# Side-chain substitutions in a minibinder against a Rotaria neurochondrin-like protein

The site on this neurochondrin-like protein, from an unclassified Rotaria, posed a problem of mixed chemistry. Its helices presented aliphatic and aromatic side chains alongside polar and charged ones, so a binder had to cover a greasy surface while accommodating groups that prefer water.

Target sequence, possibly one domain of the protein: MNLSETNNDIQLTMVEILEFIWTLVDNTILIPQLLKANCVAFTLKWINMKELPFAIQRASIRLLYNMARHEKGCDALKGADALRLLQEFKQRTLDPTVDDTAYEDMRLLFSMALALLTEPKEIKSDAKSLRKVLDKLMQMTVNTAQKKNHKYGDFDISEPLVVFTKLFVHDDIVHYCVKESQVKNMKVPSKIAFFCDLVMQFRGALANDDELDQLTLTALMNIIWSISFHDDYVNELKSSAKFLITVKSLANDDGEAWVEQYVPKHMSSVKKAAAGILWNLDENNPG

Starting 64-residue minibinder: STKEVVRKIQKLLKEAGDDDFVIDEDDIDAMSDDEKLELMTRKLNAKYIRKLFKMLSGDEVDDD

Structure prediction before any mutation:
């Protein structure tokens, strides 16, 4: 059966199967099986087939994005020249000047995938051209943060945060997100306070047997570390004693509680970011 | 629903010659979301996923 030749009922069946597979890989556990199944080649083929329905193109971009969230998936996509093929898709399908809400979700998924596949220093730092995407990522972070399970729509809170770790190597993007981004229904008066509150909420995540929670803490610490390089924000970061206590605790976790298990893979990254934050705030390591 | 999609996958794989992908639908009704994920991770292996992707692409699928 050919996707380009299917009638409406058969196309709906194909969409349902792709969306189901996409849902199975949201936590990335199934990614190795997708890679063995040659999912990289199939998704790259599908995104470049003009005749395919919008729902199939969207599902293909979501599968590609989910593979990029896994280290081996990211490597496989880079090896398949995915960046060039994504650029061809953008030129053909995702005109950024078209104000079409049906395409805005695809633009967001495309931008998230591109950020994961591009080396952070090679991402063009143009906050002006990225403003809509940055606003949507900030709004996604707020919306997911407000849910008990930290999931909203199709996204876990870790997903926008990991993308921000890639983008925040660029000073104008940090400035835009912290000072100018358009976010509704944020419960605190500043984005710095918002991120600091999230660090405090996730401070125990290394003890949690949930990979996404550990990834969330890691991303938050790296985001704050990037913010802390900016003198304009240092005083606000230092203004919360609870936040500073939290960061010092994370920097000094000696790992003694982990004797019965392997040390969590994210512990080293969290400690390094915590130490980097304290250095930038001129707070000596508590010894 | 998970049961409806599993039925469709089983039907497609059976049409492609793989009738050994079988999941008891009564078991699915009793499962949490985490249990469904574990089951599908174990059952939906790369062989079956590749066949589904070939069928979705319109590529020819060899009969076994």
């Amino acid at each position: 059966m050919n996707l380009s030749e299917t009638n409406n009922d058969i196309q709906l069946t194909m969409v349902e199967i792709l969306e189901f597979i996409w849902t199975l890989v949201d936590n990335t556990i199934l990614i190795p099986q997708l890679l063995k199944a040659n999912c990289v080649a199939f998704t790259l083929k599908w995104i470049n087939m003009k005749e395919l329905p919008f729902a199939i193109q969207r599902a293909s971009i979501r599968l590609l994005y989910n593979m990029a969230r896994h280290e081996k998936g990211c490597d496989a996509l880079k090896g398949a020249d995915a960046l060039r093929l994504l650029q061809e898709f953008k030129q053909r399908t995702l005109d950024p000047t078209v104000d079409d809400t049906a395409y805005e979700d695809m633009r967001l998924l495309f931008s998230m995938a591109l950020a994961l596949l591009t080396e952070p220093k090679e991402i063009k730092s143009d906050a002006k051209s990225l403003r809509k995407v940055l606003d949507k990522l900030m709004q996604m972070t707020v919306n997911t943060a407000q849910k008990k399970n930290h999931k909203y729509g199709d996204f876990d809170i870790s997903e926008p945060l990991v993308v921000f770790t890639k983008l925040f190597v660029h000073d104008d993007i940090v400035h835009y997100c912290v000072k100018e981004s358009q976010v509704k229904n944020m419960k605190v008066p500043s984005k710095i306070a918002f991120f600091c509150d999230l660090v405090m909420q996730f401070r125990g995540a290394l003890a949690n047997d949930d990979e996404l929670d550990q990834l969330t803490l890691t991303a938050l610490m790296n985001i704050i570390w990037s913010i802390s390089f900016h003198d304009d924000y240092v005083n606000e970061l230092k203004s919360s004693a609870k936040f500073l206590i939290t960061v010092k605790s994370l920097a000094n976790d000696d790992g003694e509680a982990w004797v019965e298990q392997y040390v969590p893979k994210h512990m080293s990254s969290v400690k390094k970011a915590a130490a980097g934050i304290l250095w930038n705030l001129d707070e000596n390591n508590p010894g | 629903s998970t049961k409806e999609v599993v039925r469709k996958i089983q039907k497609l794989l059976k049409e492609a010659g793989d009738d050994d992908f079988v999941i008891d639908e009564d078991d699915i009704d009793a499962m949490s979301d985490d249990e469904k994920l574990e089951l599908m991770t174990r059952k939906l292996n790369a062989k079956y996923i590749r066949k589904l992707f070939k069928m979705l692409s319109g590529d020819e699928v060899d009969d076994d």

All structures and binding outcomes described here were computed rather than measured.

In the starting model, binder helices 1 and 3 met at target Phe20, while helix 4 ran past target Ala37, Phe42 and Trp46. Each design made one substitution in the running best and was compared with it.

## 1. Ala46Gln

Predicted affinity fell with Ala46Gln in binder helix 4. Alanine had rested against target Lys36 and Ala37, whereas glutamine kept only Lys36, and binder Phe53 lost its contact with target Leu34. The longer, polar side chain probably fitted poorly where the two helices came close. The starting design remained the running best.

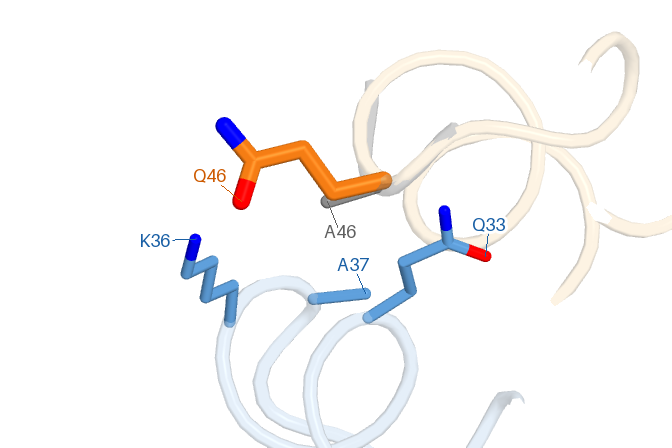
Ala46Gln, with the old side chain in gray, the new one in orange, and target Gln33, Lys36 and Ala37 in blue. Throughout, dashed lines are the polar contacts of just the one model drawn; the discussion ignores those that don't recur across predictions.

## 2. Thr2Ser

Thr2Ser, in binder helix 1, left predicted affinity about the same. Threonine had leaned on target Phe20, which serine, one methyl group smaller, only grazed. Elsewhere, hydrogen bonds and packing contacts were both gained and lost. The methyl contact appeared to matter little, and the substitution was not carried forward.

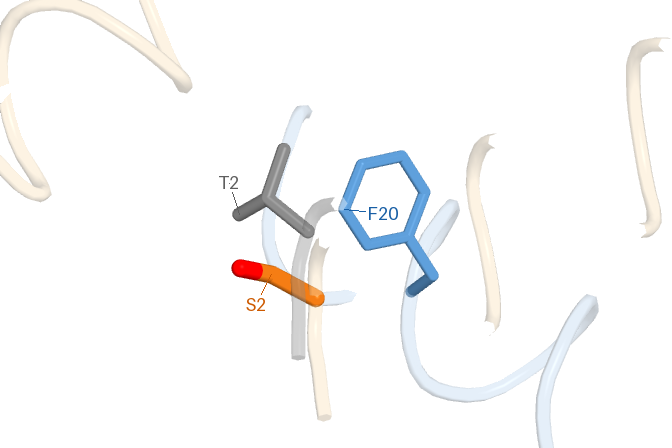
Thr2Ser beside target Phe20.

## 3. Val5Thr

The predicted effect of Val5Thr, also in helix 1, was neutral. Threonine has much the same branched shape as valine, which may explain why it preserved the contact with target Phe20. Binder Phe53 again lost touch with target Leu34, here without evident cost. Valine stayed.

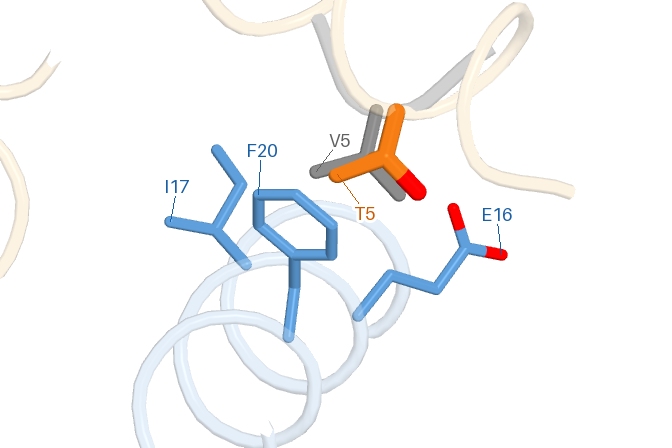
Val5Thr with target Glu16, Ile17 and Phe20.

## 4. Phe53Leu

Phe53Leu in binder helix 4 lowered predicted affinity. The phenyl ring had occupied a hydrophobic pocket formed by target Ile21, Leu34, Cys39, Phe42 and Trp46. The leucine design could not be placed reliably, so its contacts were unknown, but a smaller, nonaromatic side chain plausibly filled that space less well. It was set aside.

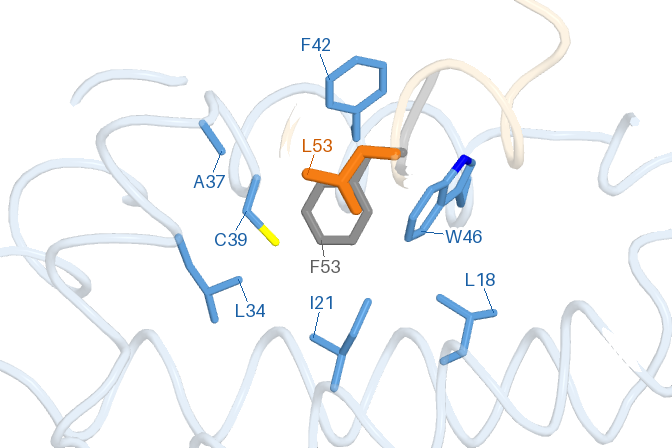
Phe53Leu among target residues including Ile21, Leu34, Cys39, Phe42 and Trp46.

## 5. Phe53Trp

With Phe53Trp at the same position, predicted affinity fell sharply. No dependable binding arrangement emerged. Tryptophan kept the aromatic character, but its double ring may have been too bulky for the pocket that held phenylalanine. The running best was unchanged.

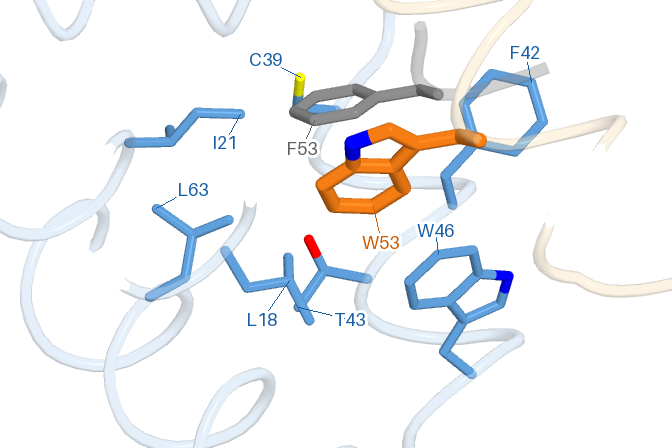
Phe53Trp with target residues including Leu18, Ile21, Phe42, Trp46 and Leu63.

## 6. Met40Leu

Met40Leu, in binder helix 3, had a negative predicted effect. Leucine touched target Phe20 and Leu24 just as methionine had, while binder Phe53 exchanged target Leu34 for target Leu63. These contacts did not clearly explain the decline, although the flexible, unbranched methionine may have followed the surface better. Methionine was retained.

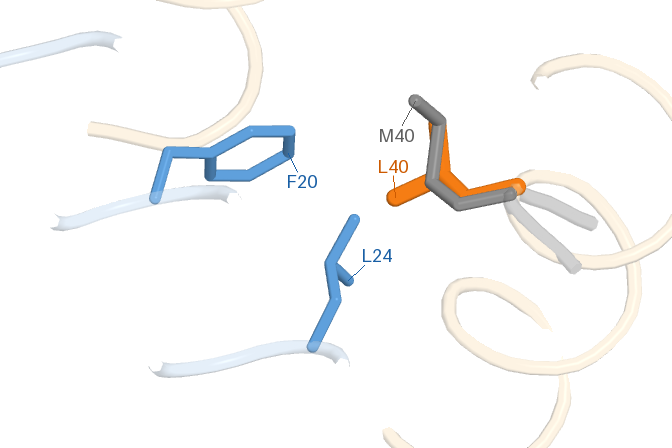
Met40Leu next to target Phe20 and Leu24.

## 7. Phe53Val

A large fall in predicted affinity followed Phe53Val in helix 4. The modelled complex was too uncertain to yield contacts. Valine, shorter still than leucine, probably left much of the target pocket empty. Together, the three replacements suggested that this position depended on size and shape as well as hydrophobicity, and phenylalanine stayed.

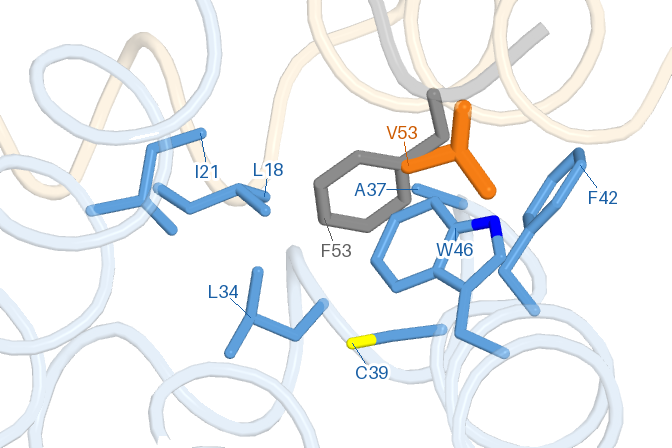
Phe53Val laid onto the earlier design's pose, with target residues including Ile21, Leu34, Phe42 and Trp46.

## 8. Ile9Asn

The predicted effect of Ile9Asn, in binder helix 1, was strongly negative. Isoleucine had covered target Ile17 and Phe20, and the asparagine design had no trustworthy placement. An amide against those nonpolar side chains would likely give up water without gaining hydrogen bonds in return. The substitution was dropped.

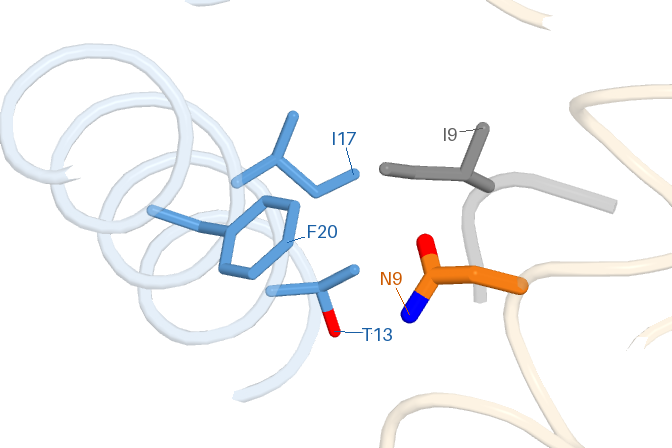
Ile9Asn superimposed on the earlier design's pose, near target Thr13, Ile17 and Phe20.

## 9. Ser57Met

Ser57Met in binder helix 4 reduced predicted affinity. Serine had sat against target Phe42 and formed a hydrogen bond with target Trp46. The new arrangement was uncertain, but methionine lacked the hydroxyl for that bond and may also have crowded the aromatic rings. Serine was kept.

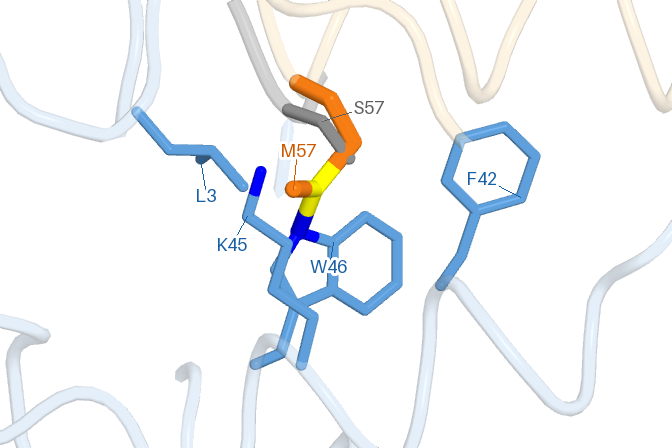
Ser57Met with target Leu3, Phe42, Lys45 and Trp46.

## 10. Met55Lys

Predicted affinity rose with Met55Lys in binder helix 4. Methionine had only brushed target Met1, and lysine made no persistent target contact. Nearby, binder Ser57 gained a hydrogen bond to target Lys45 and packing against target Trp46. The backbone hydrogen bond from binder Thr41 to target Gln33 disappeared, as did the contact of binder Phe53 with target Leu34.

The benefit therefore seemed indirect, perhaps because a charged residue suited an exposed position and let the helix settle differently. This design became the running best.

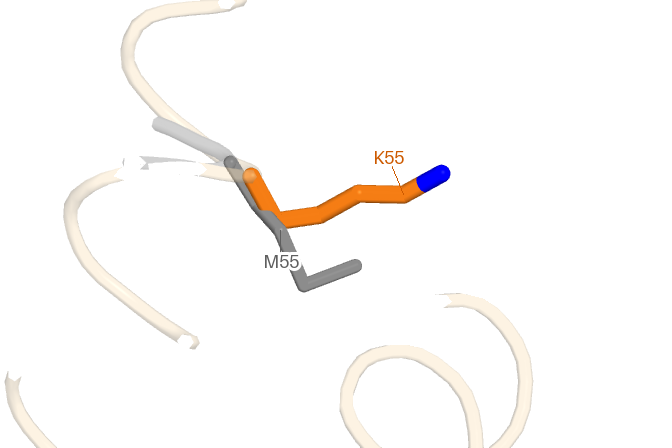
Met55Lys, with no target residue close enough to be drawn.

## 11. Leu37Arg

Leu37Arg, in binder helix 3, had a positive predicted effect. Leucine had simply touched target Leu24. Arginine preserved that contact, added hydrogen bonds to the backbone of target Thr23 and Leu24, and formed a salt bridge with target Asp26. Its hydrocarbon stem apparently stood in for leucine while its charged tip reached polar partners. The substitution joined Met55Lys in the running best.

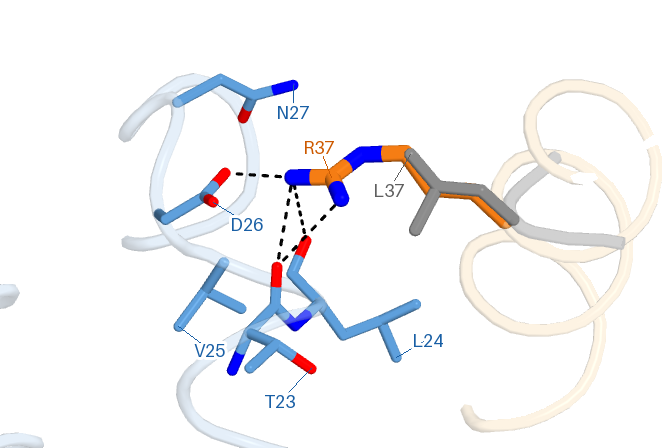
Leu37Arg alongside target Thr23, Leu24, Val25, Asp26 and Asn27.

## 12. Ile49Phe

Ile49Phe in binder helix 4 raised predicted affinity. Isoleucine had contacted target Leu34 and Ala37, whereas phenylalanine spanned target Ile21, Leu30, Gln33 and Leu34. Binder Phe53 regained target Leu34 and picked up Ala37, and binder Ala46 gained a backbone hydrogen bond to target Gln33.

The broader ring probably filled the hydrophobic surface more completely, outweighing the loss of the salt bridge between binder Arg37 and target Asp26. It was carried forward with Met55Lys and Leu37Arg.

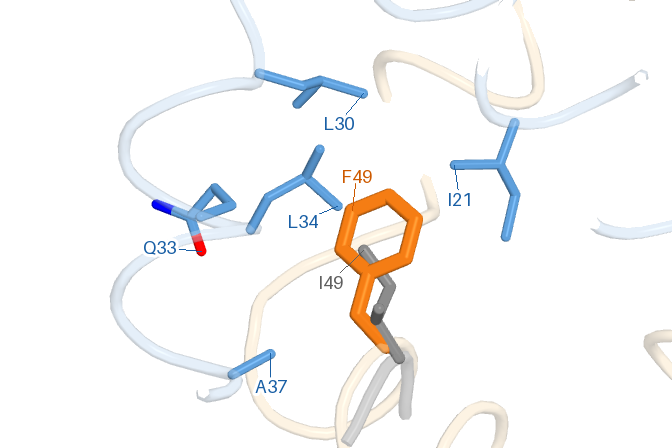
Ile49Phe among target Ile21, Leu30, Gln33, Leu34 and Ala37.

## 13. Met40Lys

After Met40Lys in binder helix 3, predicted affinity fell steeply. Methionine had lain across target Phe20 and Leu24, and the lysine design gave no reliable complex. Although also long and unbranched, lysine would have brought a charge onto a nonpolar patch, a likely reason for a larger penalty than leucine had incurred. The running best kept methionine.

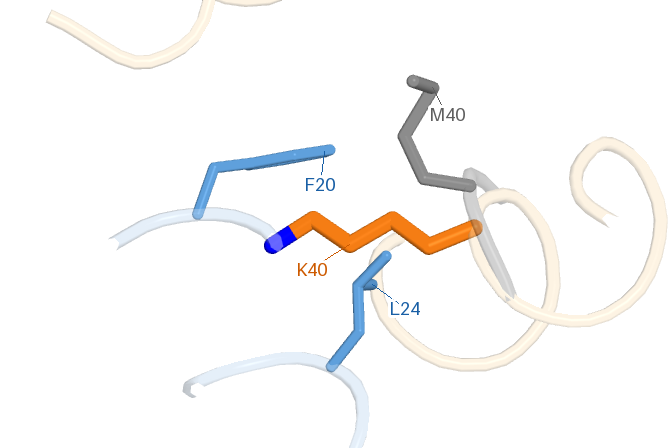
Met40Lys beside target Phe20 and Leu24.

## 14. Ala46Ser

Ala46Ser, in binder helix 4, had a strongly negative predicted effect. Alanine had nestled against target Gln33 and Lys36, with a backbone hydrogen bond to Gln33. The serine design could not be positioned with confidence, so contacts did not explain the size of the fall. A partly buried hydroxyl or serine's weaker preference for helices may have contributed. Alanine was retained.

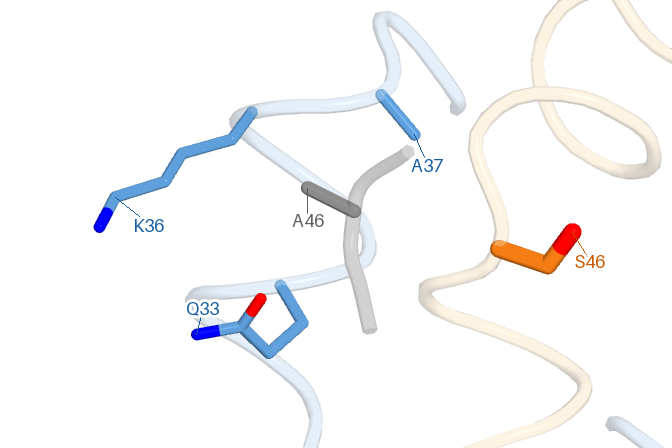
Ala46Ser laid onto the earlier design's pose, with target Gln33, Lys36 and Ala37.

## The overall best design

Design 12, combining Leu37Arg, Ile49Phe and Met55Lys, was the best overall. Its predicted affinity was far above that of the start, and its interface was modelled with confidence. In the final model, binder Arg37 showed only its packing against target Leu24, so its polar contacts were less certain.

Final sequence: STKEVVRKIQKLLKEAGDDDFVIDEDDIDAMSDDEKRELMTRKLNAKYFRKLFKKLSGDEVDDD

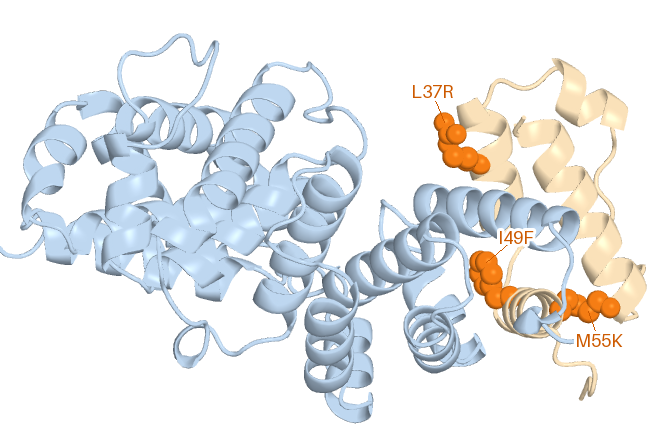
The whole final complex, with the target in pale blue, the binder in pale orange and side chains that differ from the start as orange spheres.

## What this target wanted from a binder

The predictions favored a closely fitted hydrophobic center on binder helix 4, with phenylalanine at position 53 in the pocket between target Ile21, Phe42 and Trp46, and another at 49 reaching target Leu30 and Leu34. Small residues flanked them, alanine at 46 and a hydrogen-bonding serine at 57. Around target Phe20, the preferred binder residues were methionine at 40 and isoleucine at 9, while positions 2 and 5 tolerated conservative substitutions.

Charge was favored at the margins, as arginine at binder position 37 and lysine at 55. Binder Lys8 and Asp59 formed salt bridges with target Glu16 and Lys45, respectively, although neither was varied. The predictions disfavored shrinking or enlarging binder Phe53, branching at 40 and a long side chain at 57, along with polar or charged replacements at 9, 40 and 46.